# Side-chain swaps in a nanobody against an HxlR family regulator

Target, a bacterial transcriptional regulator of the HxlR family: MATAVHGTTDRRPLGDHGETTASLGCPVARTAQIIGNKWTPLIVRDLADSRRRFSELERSLTGISPKTLSERLKRLEEAGVVERRCFAEVPPRVEYALTPKGHALLPVIEQMRAFGNRWLPAEECDDADAATHHADHEA

Starting nanobody (VHH): QLQLVESGGGLVQAGGSLRLSCTASGSIDVAGWFRQGPGKEREFVAVILWNTGFTYYVDSVKGRFTISRDNAKNTLYLQMNSLKSEDTAVYYCAAIEEGSSRSSSYWGKGTRVTVSS

A model of the two together, with the target as the first chain:
């Protein structure tokens, strides 16, 4: 696959660092700016079925710090993937839900899950637990 | 302005099957099904990426419902098998129009599905 056939630029795009617009020109790079960390795909997954309060997400995403969750939700809001709704109740209720763009991410998350199931099996604590295939894994 | 018209709803016995259709007036980028049961909020059911065919389903319908599309007819389908009383709802199609720079969706008016015991 000779990628330089139509271009006169004598630069081999191994790693393709210099000739593309900044990483934001590539649609994979643009998507990775949103979901390219451990927690963001899991947040989107956990919002698939229903809107959630911050505390519900914090509980379902075991090990996430409140600061990290807040930062990820803010990024998702800015990207138009998640909407934050504040209801004027006493006390005030705040919930997060997927936008239409957020729902369009769900098939991508499903493919991540499929890849993980197929190619990245859960680590086992010892050989006796190898057949459990549960989502939890421990070194 | 994308127009979406659902059809195929009706009365069906538990264990039965029903196929919903949603015809669009223009090109679709992403399409999906939502439903609203009696006294409940509208909930997501399934989504399909029009160009790749990749899908996602909520757990409660996996293995029973199949979302699909027909490019030539600009039509979205939901095949519903092994229907249960909890599937009773008004079913809505929703879509994002191809080429749209905004992330807003268009919605149909809904088609009623009633599953009797």
């Amino acid at each position: 696959m000779a990628t330089a056939v139509h271009g006169t630029t004598d630069r081999r795009p191994l790693g393709d660092h210099g000739e593309t617009t900044a990483s934001l020109g590539c649609p994979v790079a643009r998507t990775a700016q949103i979901i390219g960390n451990k927690w963001t795909p899991l947040i989107v997954r956990d919002l698939a079925d229903s809107r959630r309060r911050f505390s519900e997400l914090e509980r379902s995403l075991t090990g996430i710090s409140p600061k990290t969750l807040s930062e990820r939700l803010k990024r998702l809001e800015e990207a138009g993937v998640v909407e934050r709704r504040c209801f004027a109740e006493v006390p005030p209720r705040v919930e997060y839900a997927l936008t239409p763009k957020g729902h369009a991410l769900l098939p991508v998350i499903e493919q991540m899950r499929a890849f993980g199931n197929r190619w990245l099996p859960a680590e086992e604590c010892d050989d006796a637990d190898a057949a459990t295939h549960h989502a939890d894994h421990e070194a | 302005q994308l127009q979406l018209v659902e059809s195929g709803g009706g009365l069906v016995q538990a264990g039965g099957s029903l196929r919903l259709s949603c015809t669009a007036s223009g090109s679709i980028d992403v399409a999906g099904w939502f439903r609203q049961g009696p006294g409940k909020e509208r909930e997501f059911v399934a989504v399909i990426l029009w160009n790749t065919g990749f899908t996602y389903y909520v757990d409660s319908v996996k293995g029973r419902f199949t979302i699909s599309r027909d490019n030539a007819k600009n039509t979205l389908y939901l095949q519903m098998n092994s229907l249960k009383s909890e599937d009773t709802a008004v079913y809505y199609c929703a879509a994002i129009e191809e080429g749209s720079s905004r992330s807003s969706s268009y919605w149909g008016k809904g088609t009623r599905v009633t599953v009797s015991s």

The site was mostly helical. It comprised target residues P100, K101, H103, A104, L106, P107, E110, Q111 and R113, together with R45 and A48 and the loop residues D49 and R51.

In the starting design, binder F34 and F44 lay against target H103, with F44 also reaching target L106. Binder V30, V47 and L49 covered target A104 and P107, while binder I96 and S105 met target P100. Binder Y56 spanned target A48, L106, P107 and E110, binder F54 rested on target Q111, and binder V58 on target D49. Binder E41 formed a salt bridge with target R51, and binder K62 sat near the like charge of target R113.

Residues are numbered sequentially along each chain, without an antibody numbering scheme, and every swap is in the binder. All structures and binding effects were predicted from modelled interfaces, and none was measured.

## The face over target A104 and P107

The first variant carried V47L, at a binder valine that rested against target P107. In summary, the direction of predicted binding with V47L was steeply downward, and the starting design was kept.

The variant could not be placed reliably on the target, so there were no new contacts to read. Leucine is one carbon longer than valine and branches farther from the backbone. The loss suggested that shape mattered here as well as hydrophobicity.

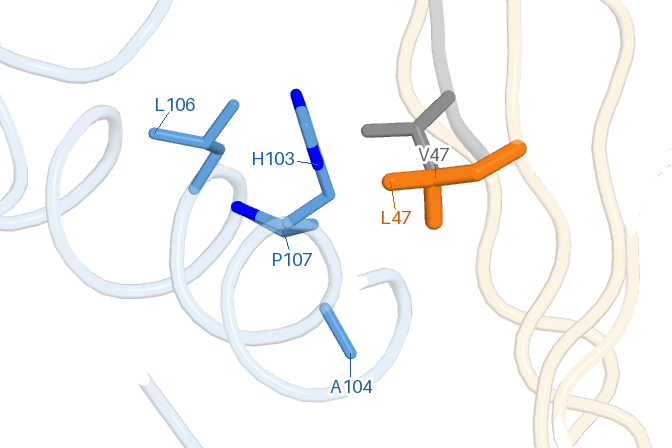
Binder swap V47L beside target H103, A104, L106 and P107, with the old side chain in gray, the new one in orange and target residues in blue. Throughout, dashed lines are the polar contacts of just the one model drawn; a bond that most other predictions lack is treated as absent in the text.

The next variant was Y56T+I96V. Binder Y56 had touched target A48, L106, P107 and E110, and binder I96 had leaned on target P100. Should both swaps be made, the prediction ran, recognition of the target would deteriorate sharply.

No dependable binding geometry emerged. Both swaps shortened a contacting side chain, and threonine could hardly span the surface covered by a tyrosine ring. Lost packing was a likely cause, though the share of each swap was unknown.

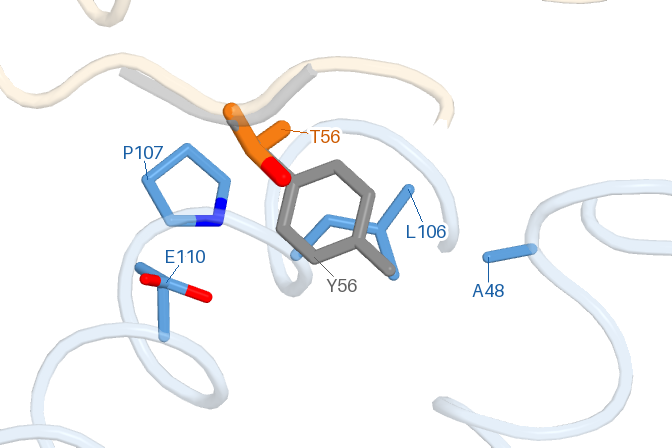
Binder swap Y56T, with the variant laid onto the earlier design's pose, among target A48, L106, P107 and E110.

V30F+T55A changed a binder valine in contact with target A104 and a threonine that only grazed target P107 and E110. Relative to the best design so far, predicted affinity was lowered, and the pair was dropped.

The modelled placement was uncertain. A phenyl ring may have been too bulky beside target A104, but its effect could not be separated from that of trimming the threonine.

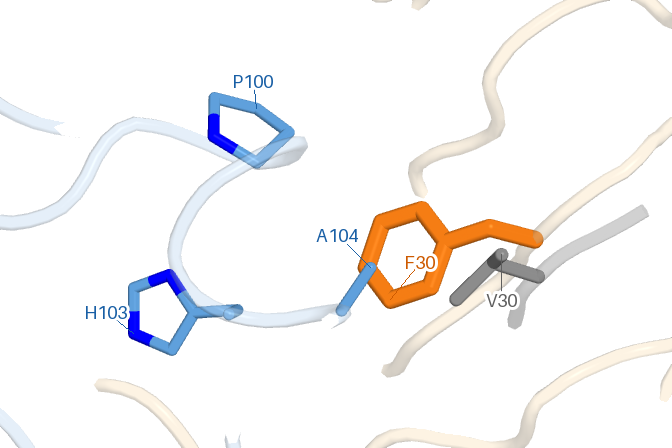
Binder swap V30F near target P100, H103 and A104.

In V30L+Y56D, leucine replaced the binder valine on target A104, and aspartate replaced the tyrosine stretching from target A48 to E110. The computed direction for binding was strongly downward.

The complex was too uncertain to assign contacts. Aspartate would remove the ring from target L106 and P107 and could bring a negative charge near target E110. Either might have hurt, as might the longer side chain at binder position 30.

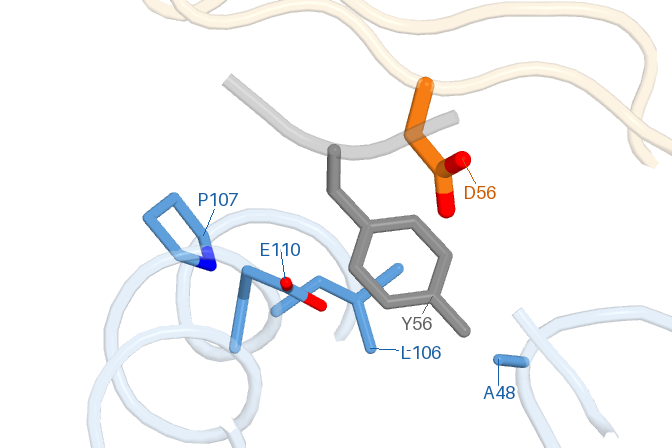
Binder swap Y56D with target A48, L106, P107 and E110.

V30L+V47M lengthened two binder valines, which had sat on target A104 and P107 respectively. With these swaps made, recognition was expected to deteriorate greatly.

The variant found no well-defined position. Both replacements were still hydrophobic, so added length was a plausible problem: alanine and proline offer a compact, fairly rigid surface with little scope to move aside.

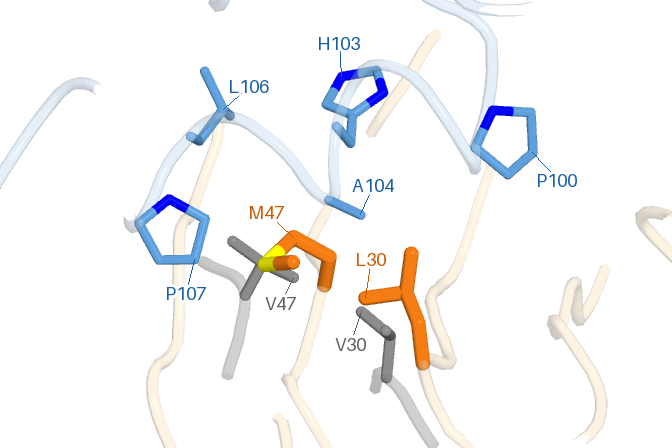
Binder swaps V30L+V47M against target P100, H103, A104, L106 and P107.

Next came V30F+Y56I, altering the binder's contact with target A104 and its broad tyrosine contact around target L106 and P107. Compared with the best design so far, still the starting sequence, modelled affinity was much lower.

No trustworthy arrangement was obtained. Isoleucine kept binder position 56 nonpolar but lacked the reach, flat face and hydroxyl of tyrosine. That loss, crowding by binder F30, or both could have been responsible.

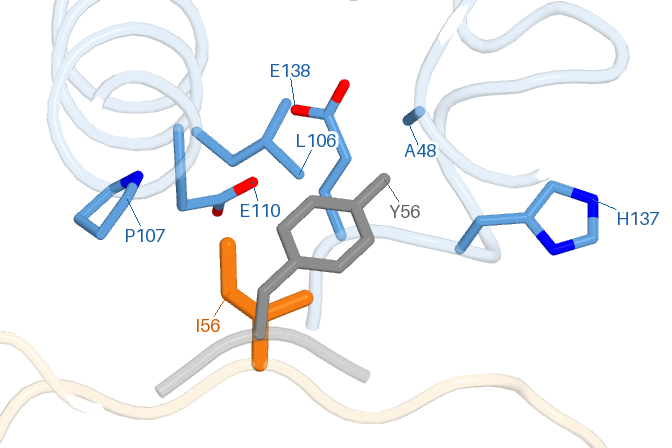
Binder swap Y56I with target residues including A48, L106, P107 and E110.

L49I changed only the binder leucine lying across target A104 and P107. For L49I and binding to the target, the predicted direction was sharply downward.

The new contacts could not be established. Since leucine and isoleucine are isomers, the result pointed to shape. A branch next to the backbone may have spoiled the fit to the target or disturbed the binder's local conformation.

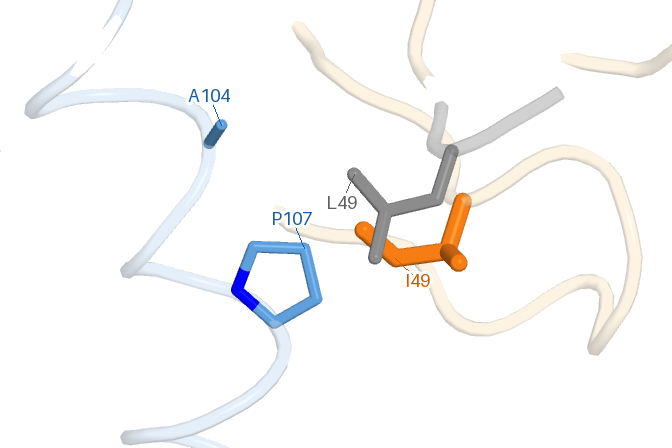
Binder swap L49I over target A104 and P107.

## The flanks, from target P100 to Q111

V30S+S103G made two binder residues smaller. V30 had pressed on target A104, and S103 had brushed target P100 and K101. Should this pair be introduced, recognition was predicted to improve, and the variant became the best design so far.

Binder S30 now only skimmed target A104, and binder G103 kept a faint contact with target P100. Less bulk at position 30, or the backbone freedom of glycine, may have let neighbouring residues settle better. Neither swap could be credited alone.

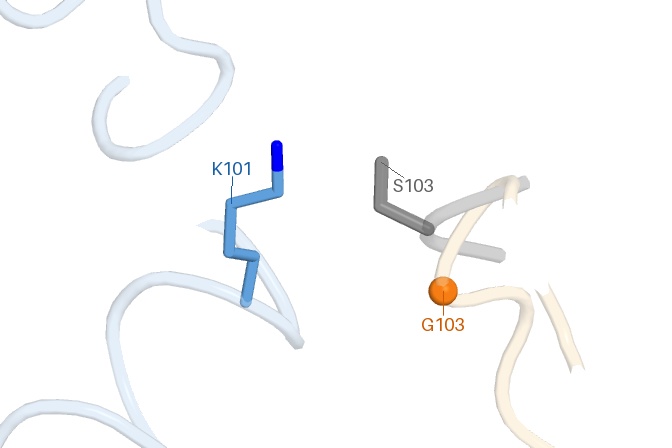
Binder swap S103G next to target K101.

On that new background, L49F+F54K replaced the binder leucine over target A104 and P107 and the phenylalanine against target Q111. Relative to the best design so far, computed affinity was greatly lowered.

The model gave no reliable docking. A ring at binder position 49 may have fitted poorly where leucine had lain, in keeping with the sensitivity to L49I. The lysine also introduced a charge, so the cause remained ambiguous.

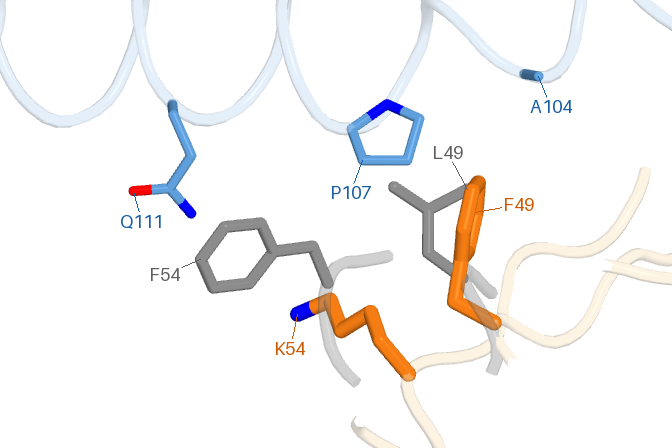
Binder swaps L49F+F54K with target A104, P107 and Q111.

S105A removed the hydroxyl from a binder serine that sat against target P100. In summary, predicted binding moved upward, and S105A was carried forward with V30S+S103G.

Binder A105 retained the contact with target P100. A methyl group probably suited the nonpolar proline ring better than a hydroxyl, which is costly to shield from water without a hydrogen-bond partner.

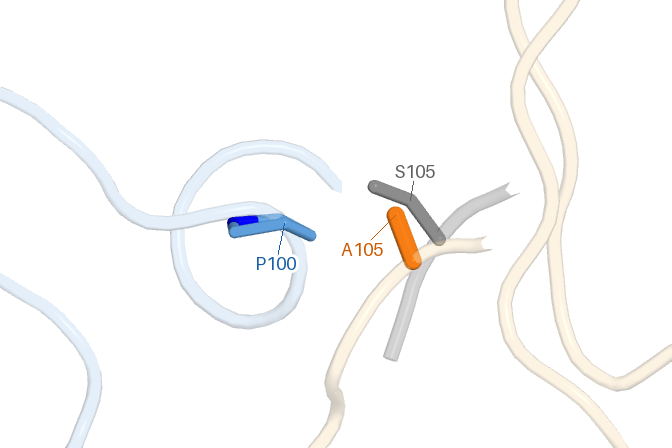
Binder swap S105A against target P100.

## The centre of the site and its rim

Y56V exchanged the binder tyrosine that contacted target A48, L106, P107 and E110 for valine. With this swap made, modelled recognition deteriorated severely, and the tyrosine stayed.

No credible bound geometry resulted. This variant isolated binder position 56 and showed that a small hydrophobic residue was not enough in the prediction. Together with the threonine, aspartate and isoleucine variants, it suggested that the long aromatic side chain was needed to bridge target A48 and the helix carrying P107.

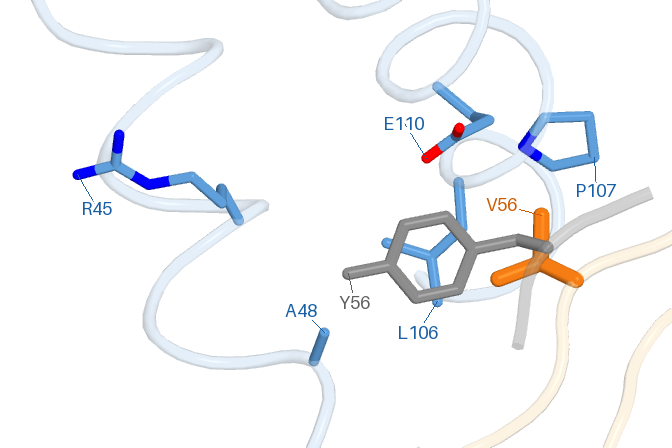
Binder swap Y56V among target R45, A48, L106, P107 and E110.

S30T added a methyl group to the binder serine that lightly touched target A104. Against the best design so far, expected affinity was lowered, so serine was retained.

Binder T30 made fuller contact with target A104, as the similarly shaped valine had. Closer contact was therefore no benefit here. The likely preference was for a small, unbranched residue, which also fitted the losses in variants bearing leucine or phenylalanine at this position.

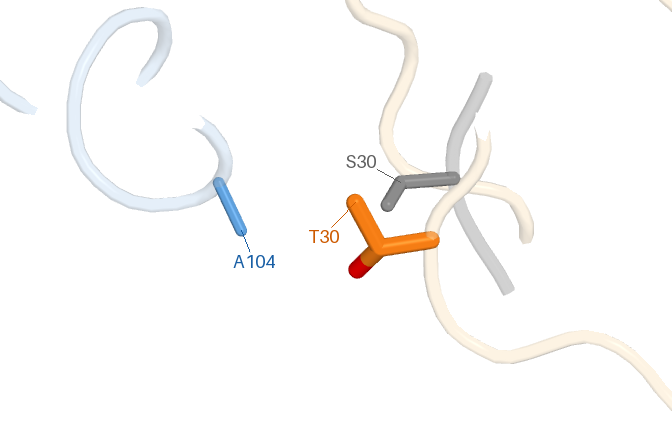
Binder swap S30T beside target A104.

V47L+F54H altered a binder valine that by now lay against both target H103 and P107, and the phenylalanine on target Q111. The direction of computed binding was steeply downward.

Binder L47 contacted target H103, A104 and P107, while binder H54 lost target Q111 and only grazed target P107. Leucine could thus be accommodated in this model, but its wider contact did not rescue the variant. The earlier result for V47L alone made it a suspect, and the lost Q111 contact may have added to the cost.

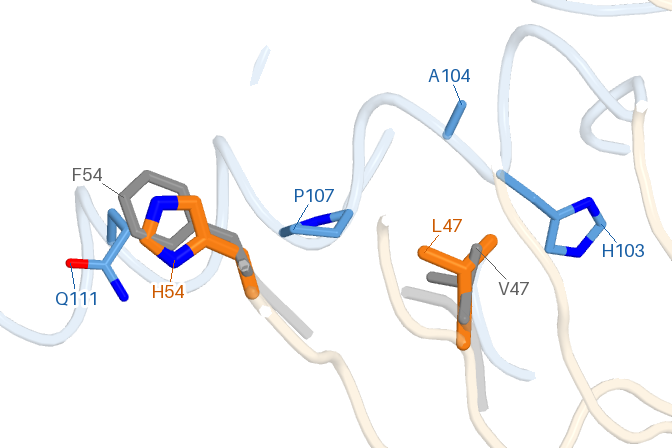
Binder swaps V47L+F54H with target H103, A104, P107 and Q111.

I96E+G103S put a charge in place of the binder isoleucine on target P100, and restored serine where glycine had been just within reach of target P100 and K101. Should both be made, recognition was predicted to deteriorate greatly.

Binder E96 formed a hydrogen bond to the backbone of target K101, and binder S103 brushed target G80. The nanobody shifted on the target, bringing binder D59 near the like charge of target D49. The hydrogen bond apparently did not repay the lost nonpolar packing and added repulsion, although the shift could not be assigned to either swap.

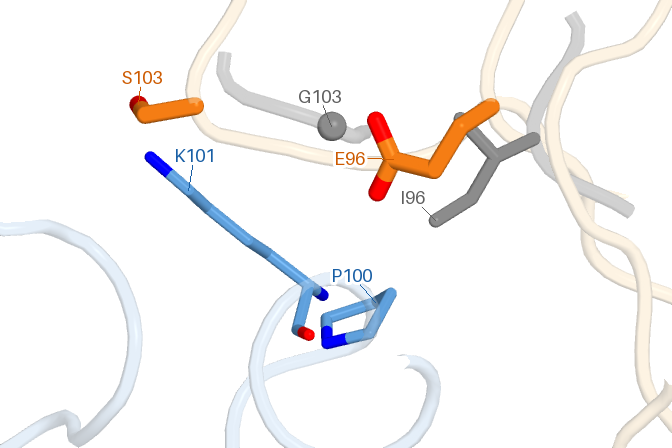
Binder swaps I96E+G103S near target P100 and K101.

L49I+Y56E changed two binder residues that shared target P107, the leucine also touching target A104 and the tyrosine target A48, L106 and E110. Relative to the best design so far, predicted affinity was far lower.

The binder's placement was unresolved. L49I had already been costly alone on the starting design, and glutamate probably compounded this by removing the ring and placing an acid near target E110.

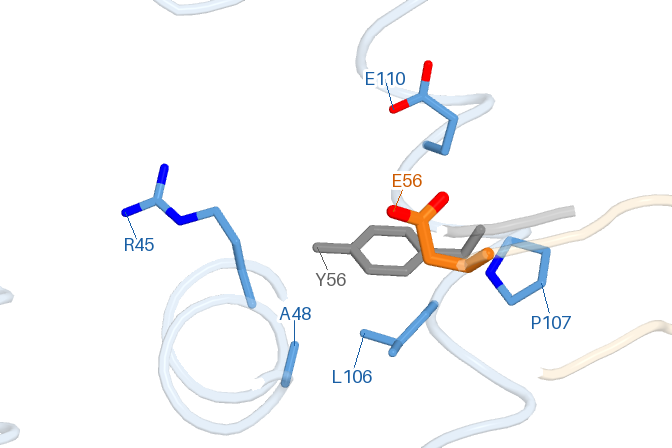
Binder swap Y56E with target R45, A48, L106, P107 and E110.

F54L+T55P replaced adjacent binder residues, the phenylalanine resting on target Q111 and the threonine at the fringe of target P107 and E110. For this pair, the direction of predicted binding was upward, and both swaps were kept.

Binder L54 held the contact with target Q111, and binder P55 remained in marginal contact with target P107 and E110. The unchanged contacts did not explain the gain. Proline may have steadied the backbone next to binder Y56, or leucine may have fitted better, but neither was tried alone.

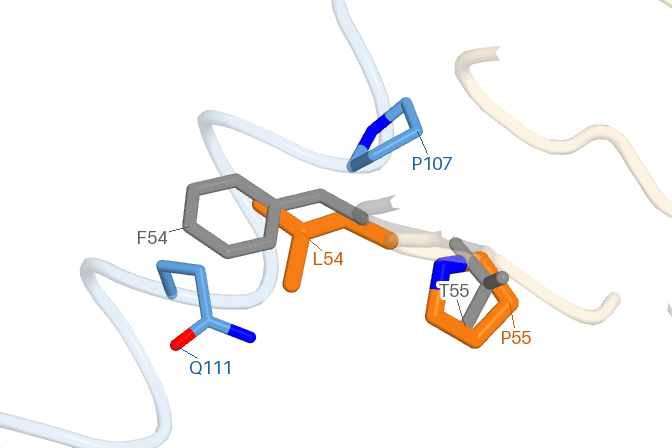
Binder swaps F54L+T55P beside target P107 and Q111.

## The whole interface

The best design overall carried V30S+F54L+T55P+S103G+S105A. Its predicted binding was far better than that of the start, and its interface was modelled with moderate confidence.

Final nanobody: QLQLVESGGGLVQAGGSLRLSCTASGSIDSAGWFRQGPGKEREFVAVILWNTGLPYYVDSVKGRFTISRDNAKNTLYLQMNSLKSEDTAVYYCAAIEEGSSRGSAYWGKGTRVTVSS

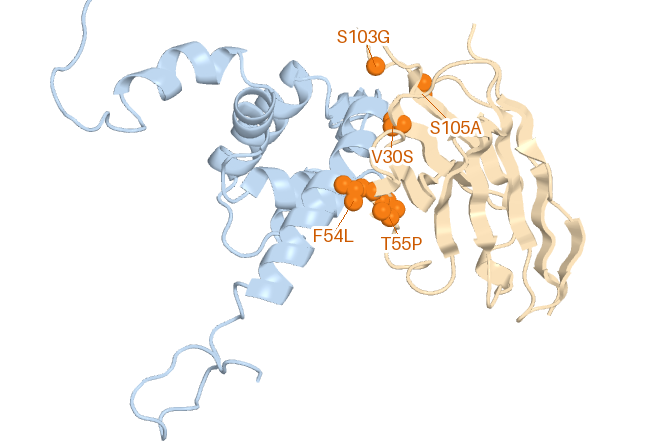
The whole final complex, with the target in pale blue, the binder in pale orange and side chains that differ from the start as orange spheres.

For this target, the predictions favored a closely fitted, largely nonpolar face over target H103, A104, L106 and P107. On the binder, that meant tyrosine at 56, compact valine at 47 and leucine at 49, where even the conservative V47L and L49I were costly. Binder F34, F44, V58 and the E41 salt bridge persisted in the interface but were never varied.

Around that core, the predictions favored small serine at binder position 30 and nonpolar binder residues against target P100: alanine at 105 and, on evidence from paired swaps only, isoleucine at 96. Binder G103, L54 and P55 were likewise supported only in pairs, with L54 preserving a hydrophobic side chain against target Q111.

They argued against shortening binder Y56, lengthening V47, reshaping L49 or adding bulk at position 30. Every variant with a new charge at binder position 54, 56 or 96 also fared far worse, though each carried a second swap. An extra contact or hydrogen bond did not by itself signal better predicted binding, and the gains came from changes at the rim that left the core residues in place.